# Editing a minibinder against a bacterial carrier domain-containing protein

Target, a bacterial carrier domain-containing protein: MWRLLKSFFYSLKTYPDLSPDLRMRRRVNRMLGDRSRLTPEGWHQKFWQSLNITPQLSSFIYWHLPSYSGLDCGRIHPSDRLQEDLHLSLVCWFDWEQSLQQDFFTQFEIDLGEEINLETLATIKDLMVFLDRQLLSINRT

Starting binder: NDEDEKKKMKIQLLKMKAELKEMRDNATERYDKTPFTEEQEEKFQGYIGAIQIALFMVQKMLAEL

Predicted starting complex, target first:
């Protein structure tokens, strides 16, 4: 126990920078502020219903993504690129992927694994489709 | 015994994690509500940075239990 605490305190001297970059978050929020804000139901109807995305998933993302990122989900579009448009790696809390995994398990009882691989997901649409597939895959296998 | 001590420590660490997340939320709310100068931005970056370091330490300790 003491050696664990000592090692932990020693790590303070070499602590890495932790996201978010608050200036970047403000810049992205300013860009989003030029857009109309949709309600959770409007956001689903406009963007996700035609893709057969589960309504419970669009509601989940609508309410949880702001807590991970500080961004207003009602202003986010499916074509928004996770890194190039939303800058999520700079905007989100450093532990946002773990929070997503925990929240998704709490609500749907599905284990996403340890973290989401952003390199395979380009847009919000890709993220939504990926998560919807996880939600539905238990029912297909 | 060791299992009882680990369980007690875990409860305290989870309480600390929750309190630090609340502090982070409150600081972010103040940041969002206030037009800020560069000096104020540096203060908020430093304050939130300290909370984030403490959160990382608590989460790492929880993972090692």
């Amino acid at each position: 126990m003491w050696r664990l605490l000592k090692s932990f305190f020693y790590s303070l001297k070499t602590y890495p920078d932790l996201s978010p970059d608050l200036r970047m978050r403000r810049r992205v929020n300013r860009m989003l502020g030029d857009r109309s804000r949709l309600t959770p139901e409007g956001w689903h109807q406009k963007f996700w219903q035609s893709l057969n995305i589960t309504p419970q998933l669009s509601s989940f993302i609508y309410w949880h993504l702001p807590s991970y990122s500080g961004l207003d989900c009602g202003r986010i579009h499916p074509s928004d690129r996770l890194q190039e448009d939303l800058h999520l790696s700079l905007v989100c809390w450093f532990d946002w992927e773990q929070s997503l995994q925990q929240d998704f398990f709490t609500q749907f009882e599905i284990d996403l694994g340890e973290e989401i691989n952003l390199e395979t997901l380009a847009t919000i649409k890709d993220l939504m489709v990926f998560l919807d597939r996880q939600l539905l895959s238990i029912n297909r296998t | 015994n060791d299992e009882d001590e680990k369980k007690k420590m875990k409860i305290q660490l989870l309480k600390m994690k929750a309190e630090l997340k609340e502090m982070r939320d409150n600081a972010t709310e103040r940041y969002d509500k206030t037009p800020f100068t560069e000096e104020q931005e540096e203060k908020f970056q430093g304050y939130i940075g300290a909370i984030q370091i403490a959160l990382f330490m608590v989460q790492k300790m929880l993972a090692e239990l």

All structures and binding changes here are computed predictions, not measurements.

## Step 1: R to P at position 24, F to G at 36, F to Q at 56

According to the structural model, these binder edits decrease binding. R24 originally lies against target W93 and pairs with target D95, F56 covers target L18 and F94, and loop residue F36 has no lasting contact. The variant cannot be placed reliably, but proline may disturb helix 1 while glutamine removes hydrophobic surface. The starting binder remains the working design.

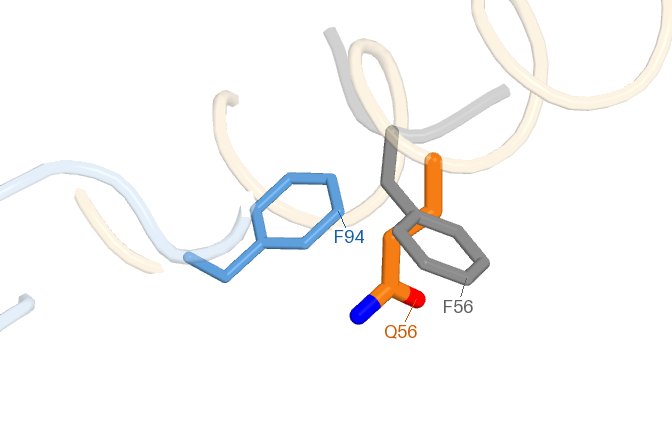
F to Q at position 56 near target F94, with the old binder overlaid on the new pose (old side chain gray, new orange, target blue). In every panel, a dashed line is a polar contact in that particular model; the text follows the consensus of the predictions, so the two can differ.

## Step 2: F to W at position 36, L to W at 55

This pair hurts predicted binding. L55, on helix 2, rests against target F94, and tryptophan may be too bulky there. The new pose is too uncertain to confirm this.

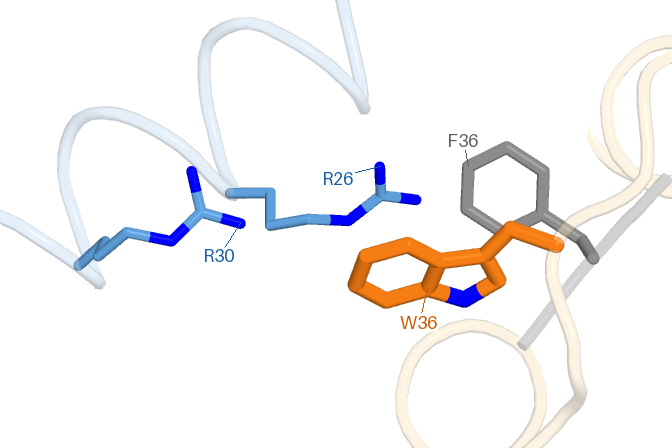
F to W at position 36 near target R26 and R30, old binder overlaid.

## Step 3: Y to L at position 31, I to F at 53

With these edits, the binder is expected to bind more loosely, and its placement becomes unclear. Y31 contacts target L22 and hydrogen-bonds to target R26, a bond leucine's side chain cannot make. I53 sits against target Y15, where a ring might fit less well.

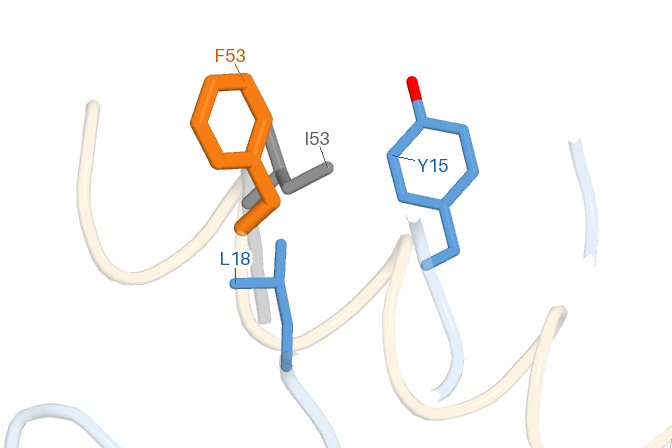
I to F at position 53 near target Y15 and L18, old binder overlaid.

## Step 4: K to T at position 17, I to Y at 53, F to Q at 56

According to the prediction, this set makes the binder worse at holding the target. K17 only grazes target Q102, whereas I53 and F56 together cover target Y15, L18 and F94. Disturbing that hydrophobic cover is a plausible cause, though no dependable pose emerges.

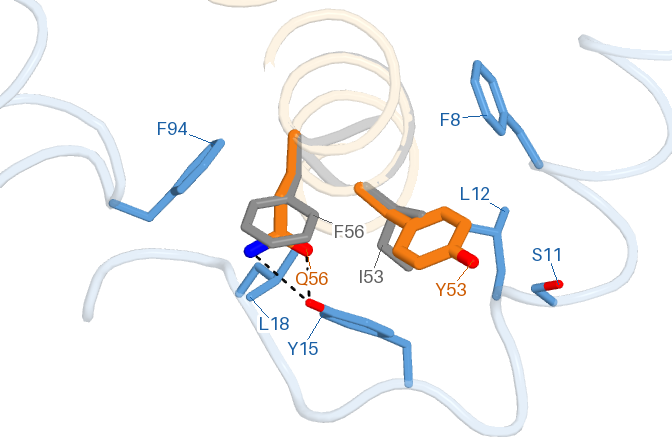
I to Y at position 53 and F to Q at 56 near target Y15, L18 and F94, old binder overlaid.

## Step 5: F to D at position 36, Q to R at 52, I to M at 53, E to N at 64

The computed outcome is a loss of binding. Q52 lies against target W93 and F94, and I53 against target Y15, while F36 and E64 make little or no contact. A long, positive arginine may suit the aromatic pair poorly, but the new contacts are unresolved.

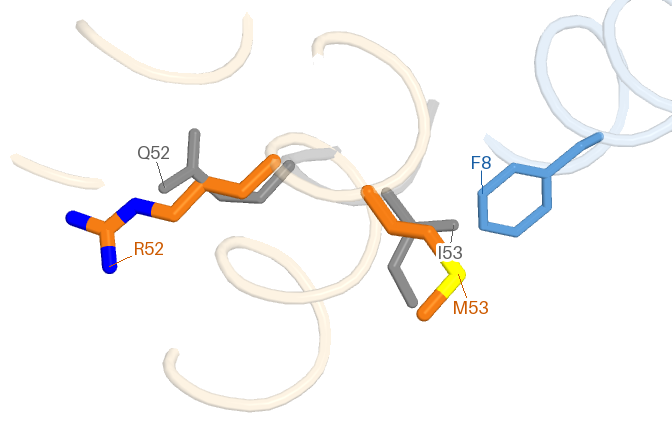
Q to R at position 52 and I to M at 53 with target F8, old binder overlaid.

## Step 6: M to W at position 9, E to Q at 41, I to Y at 53, L to Q at 55

The predicted effect on binding is unfavorable. E41 forms salt bridges with target R23 and R26, which neutral glutamine cannot keep, and L55 turns polar beside target F94. Either could contribute, although the variant's geometry is doubtful.

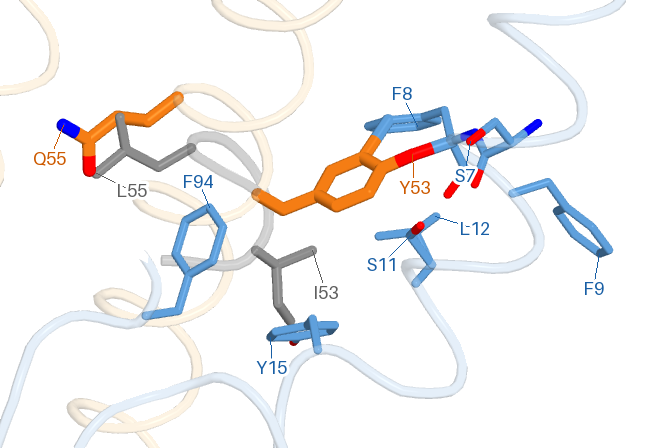
I to Y at position 53 and L to Q at 55 near target F8, L12, Y15 and F94.

## Step 7: L to Y at position 55, F to M at 56

In the structural model, these edits decrease binding. Both original residues meet target F94, and F56 also reaches target L18. The replacements are still largely hydrophobic yet give no trustworthy pose, suggesting that shape matters too.

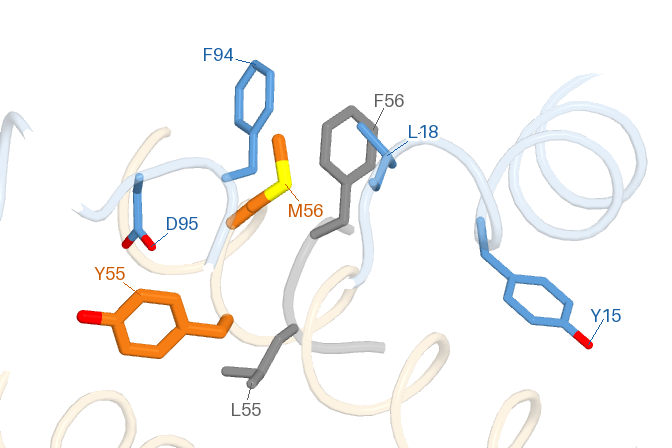
L to Y at position 55 and F to M at 56 near target Y15, L18, F94 and D95.

## Step 8: I to E at position 48, M to Y at 57

This pair hurts modelled binding, so the working design is still the starting binder. I48 contacts target W93, and M57 contacts target F8 and L12. Burying a charge against tryptophan could be costly, but the new arrangement is uncertain.

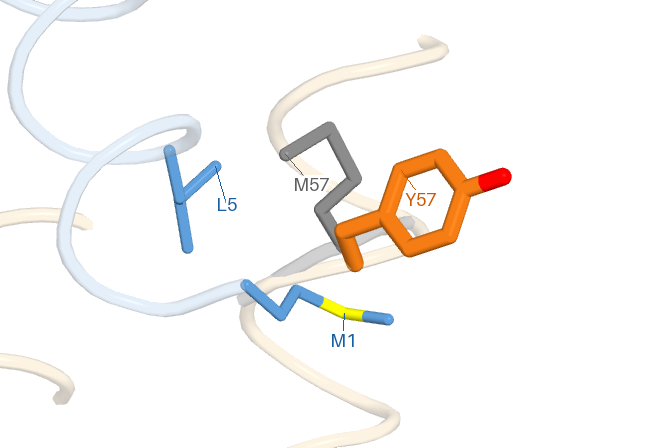
M to Y at position 57 with target M1 and L5, old binder overlaid.

## Step 9: T to M at position 28, G to N at 49

Once these edits are made, the binder is predicted to bind far more tightly. T28 on helix 1 only brushes target R25 and W93, whereas the longer M28 settles against target L22 and W93. G49 on helix 2 has no lasting contact, but N49 meets target D17 and hydrogen-bonds to the backbone of target L18.

Together, the added hydrophobic contact and polar anchor appear to outweigh the loss of R24's salt bridge to target D95. Both edits enter the working design.

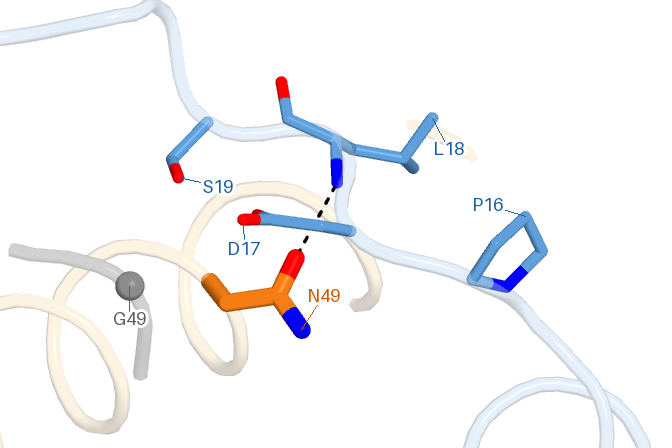
G to N at position 49 beside target P16, D17, L18 and S19.

## Step 10: E to L at position 38, Q to F at 52

By the prediction, these edits make the binder much worse at holding the target. In the working design, E38 pairs with target R23, and Q52 sits among target L18, W93 and F94. Leucine removes the charge and phenylalanine may crowd that site, though the variant has no reliable placement.

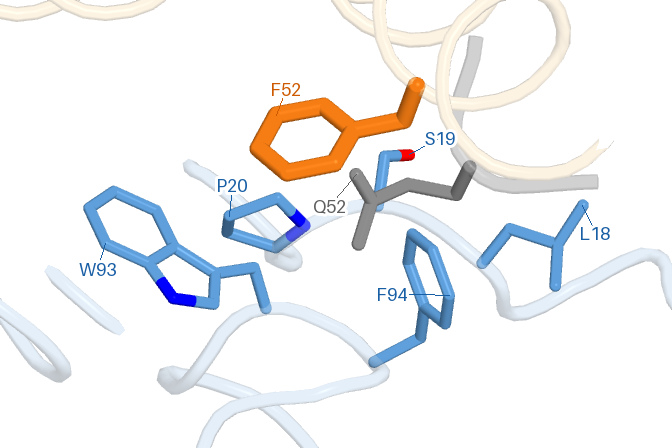
Q to F at position 52 near target L18, W93 and F94.

## Step 11: K to I at position 21, E to D at 38, N to S at 49

The outcome is a large predicted loss of binding. I21 gives up K21's salt bridge to target D95, and D38 trades the bridge to target R23 for a backbone hydrogen bond. S49, perhaps too short, loses the bond to target L18 and only skims the loop. Binder M61 gains contact with target F8, but L55 leaves target F94.

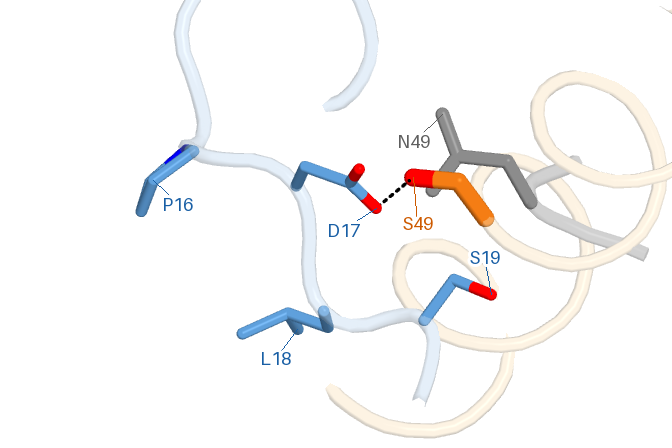
N to S at position 49 beside target P16, D17, L18 and S19.

## Step 12: M to V at position 9, K to H at 21, Y to D at 31, E to D at 41

The modelled effect on binding is strongly unfavorable. H21 loses the salt bridge to target D95, and D31 gives up tyrosine's packing against target L22 and R26. D41 bridges target R23 as well as R26, but E38 loses its own bridge to target R23. Position 9 stays off the interface. The losses at 21 and 31 are the likeliest causes.

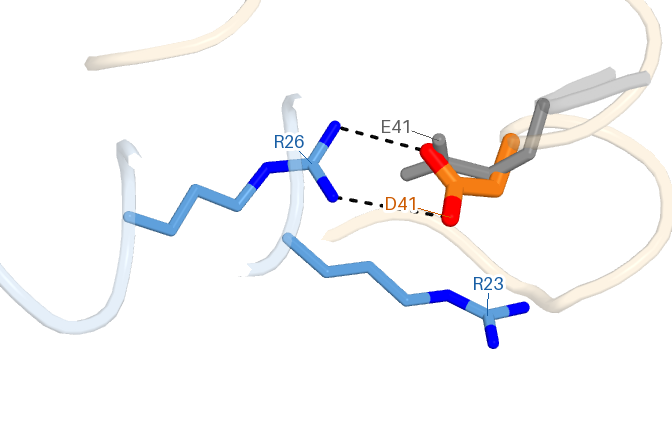
E to D at position 41 with target R23 and R26.

## Step 13: E to D at position 38, Q to K at 45, N to L at 49, Q to N at 52

According to the model, this combination decreases binding. D38 no longer pairs with target R23, and K45 replaces a contact on target L22 with a positive charge near that arginine. L49 loses the bond to the backbone of target L18, which N52 takes over. Helix 1 gains hydrogen bonds to target S99 and Q102, apparently too little to compensate.

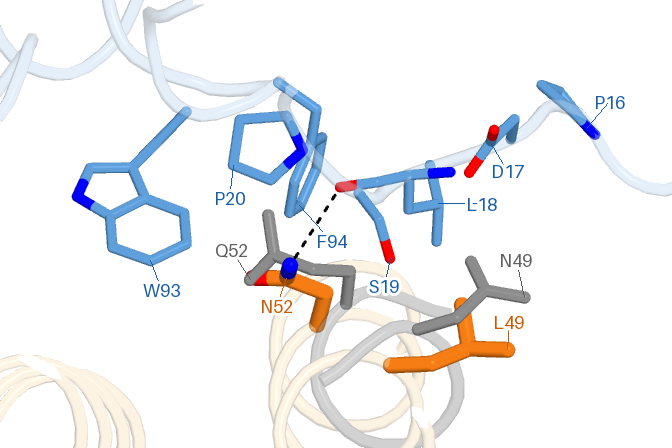
Q to N at position 52 and N to L at 49 near target D17, L18, W93 and F94.

## Step 14: R to Q at position 24, Y to L at 31, E to S at 38, Q to E at 52

These edits badly hurt predicted binding. They replace R24 on target W93, Y31 on target L22 and R26, E38 opposite target R23, and Q52 among target L18, W93 and F94. With no credible new pose, the contacts cannot single out a cause.

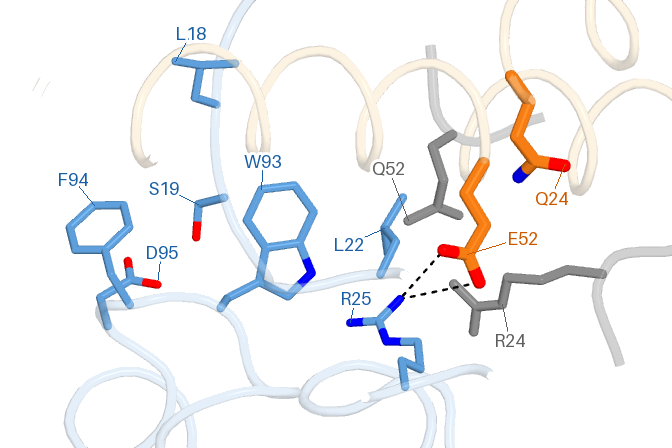
Q to E at position 52 and R to Q at 24 near target L18, W93, F94 and D95.

## Step 15: K to A at position 21, Y to E at 31, A to I at 50

With this set in place, the binder is expected to bind far more loosely. Alanine cannot keep K21's salt bridge to target D95, and glutamate lacks Y31's ring for target L22. Isoleucine adds bulk where A50 grazes target L12. Any of these might matter, as the pose is unresolved.

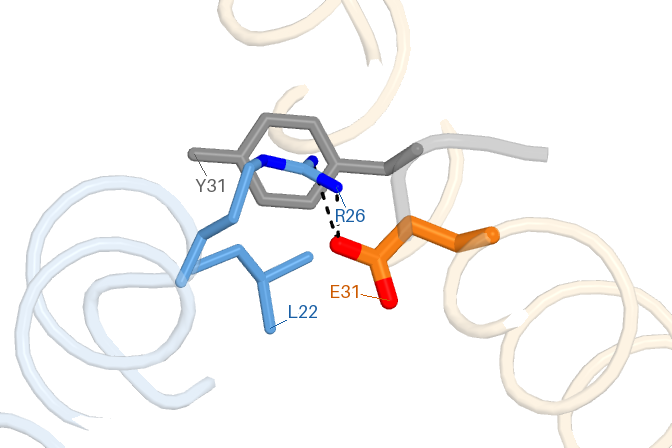
Y to E at position 31 near target L22 and R26.

## Step 16: R to L at position 24, E to R at 41, I to V at 48, F to M at 56

According to the prediction, the edited binder is far worse at holding the target, and its position is unclear. E41 pairs with target R26, so reversing its charge probably brings repulsion. The other edits alter residues covering target W93 (R24, I48) and target Y15, L18 and F94 (F56).

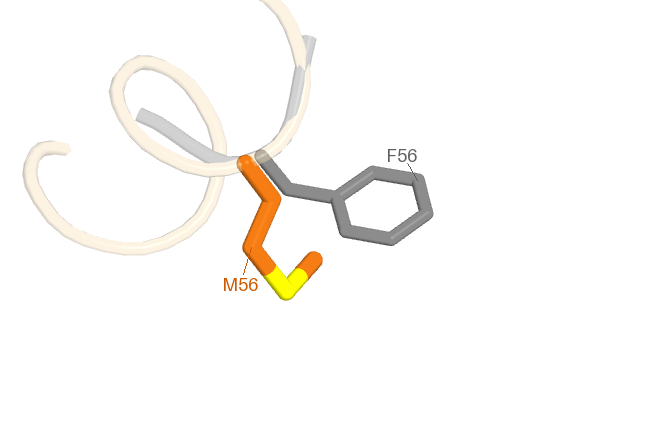
F to M at position 56, old binder overlaid, with no target residue close enough to draw.

## Step 17: F to L at position 44, I to L at 48, Q to D at 52

The computed outcome is a gain in binding. L44 keeps the contact with target L22, and L48 now reaches that residue as well as target W93. D52 retains target L18, W93 and F94 and adds target S19.

Elsewhere, R24 regains its bridge to target D95, E41 meets target L22 and Q45 bonds to its backbone, while Y31 and Q59 lose some packing. The reshaped helix 2 face may seat more closely. All three edits join the working design.

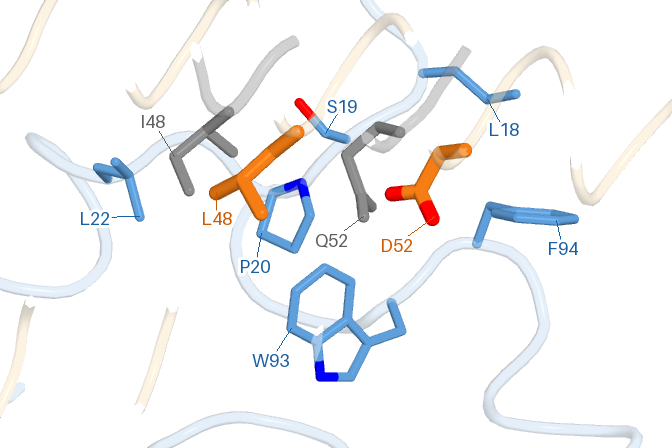
Q to D at position 52 and I to L at 48 near target L18, S19, L22, W93 and F94.

## Step 18: D to E at position 4, E to D at 38, Q to K at 45, Q to L at 59

The predicted effect on binding is favorable. K45 gives up glutamine's bonds to target S19 and L22, keeps one to the backbone of target P20, and gains a salt bridge with target D17. In step 13 the same lysine lies near target R23, so its value probably depends on its surroundings.

L59 stays on target F94, exchanging a hydrogen bond to target D95 for contact with target Q98. Positions 4 and 38 have no lasting contact before or after, and L48 and D52 shed their newly added ones. All four edits are kept.

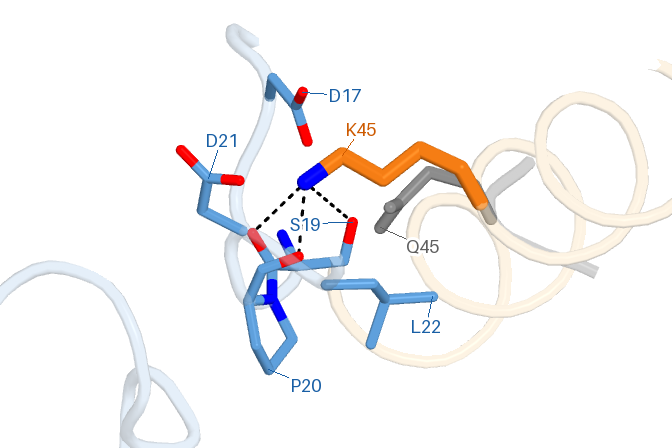
Q to K at position 45 near target D17, S19, P20 and L22.

## The resulting design and what the target wants

The working design after step 18 is the best overall, with a confidently modelled interface and far better predicted binding than the start. It carries the edits of steps 9, 17 and 18.

Final binder: NDEEEKKKMKIQLLKMKAELKEMRDNAMERYDKTPFTDEQEEKLKGYLNAIDIALFMVLKMLAEL

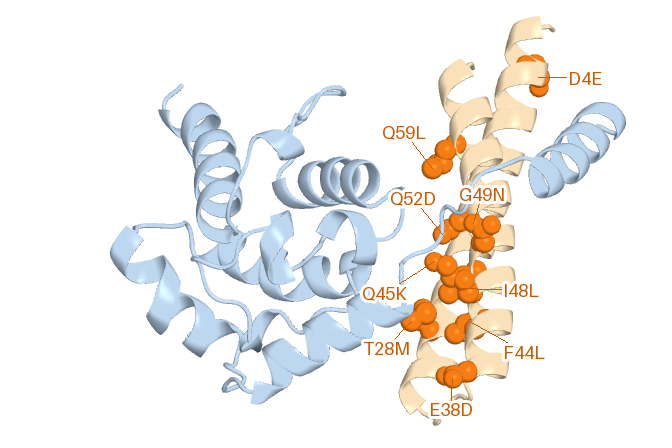
The final complex, target pale blue and binder pale orange, with side chains that differ from the start as orange spheres.

The predictions favor broad hydrophobic cover. Binder M28, Y31, L44 and L48 surround target L22 and W93, binder L55, F56 and L59 meet target F94, and binder I53 lies on target L12 and Y15.

They also favor polar partners for the target loop from D17 to P20: asparagine at 49 for the backbone, a short aspartate at 52, and lysine at 45 when it can reach target D17. Complementary charges complete the interface, with binder K21 and R24 facing target D95 and binder E41 facing target R26.

The predictions disfavor positive charge near target R23 and R26, loss of the rings at 31 and 56, aromatic bulk at 52, 53 or 55, and serine or leucine at 49. Because every step combines edits, these preferences for single positions remain inferences.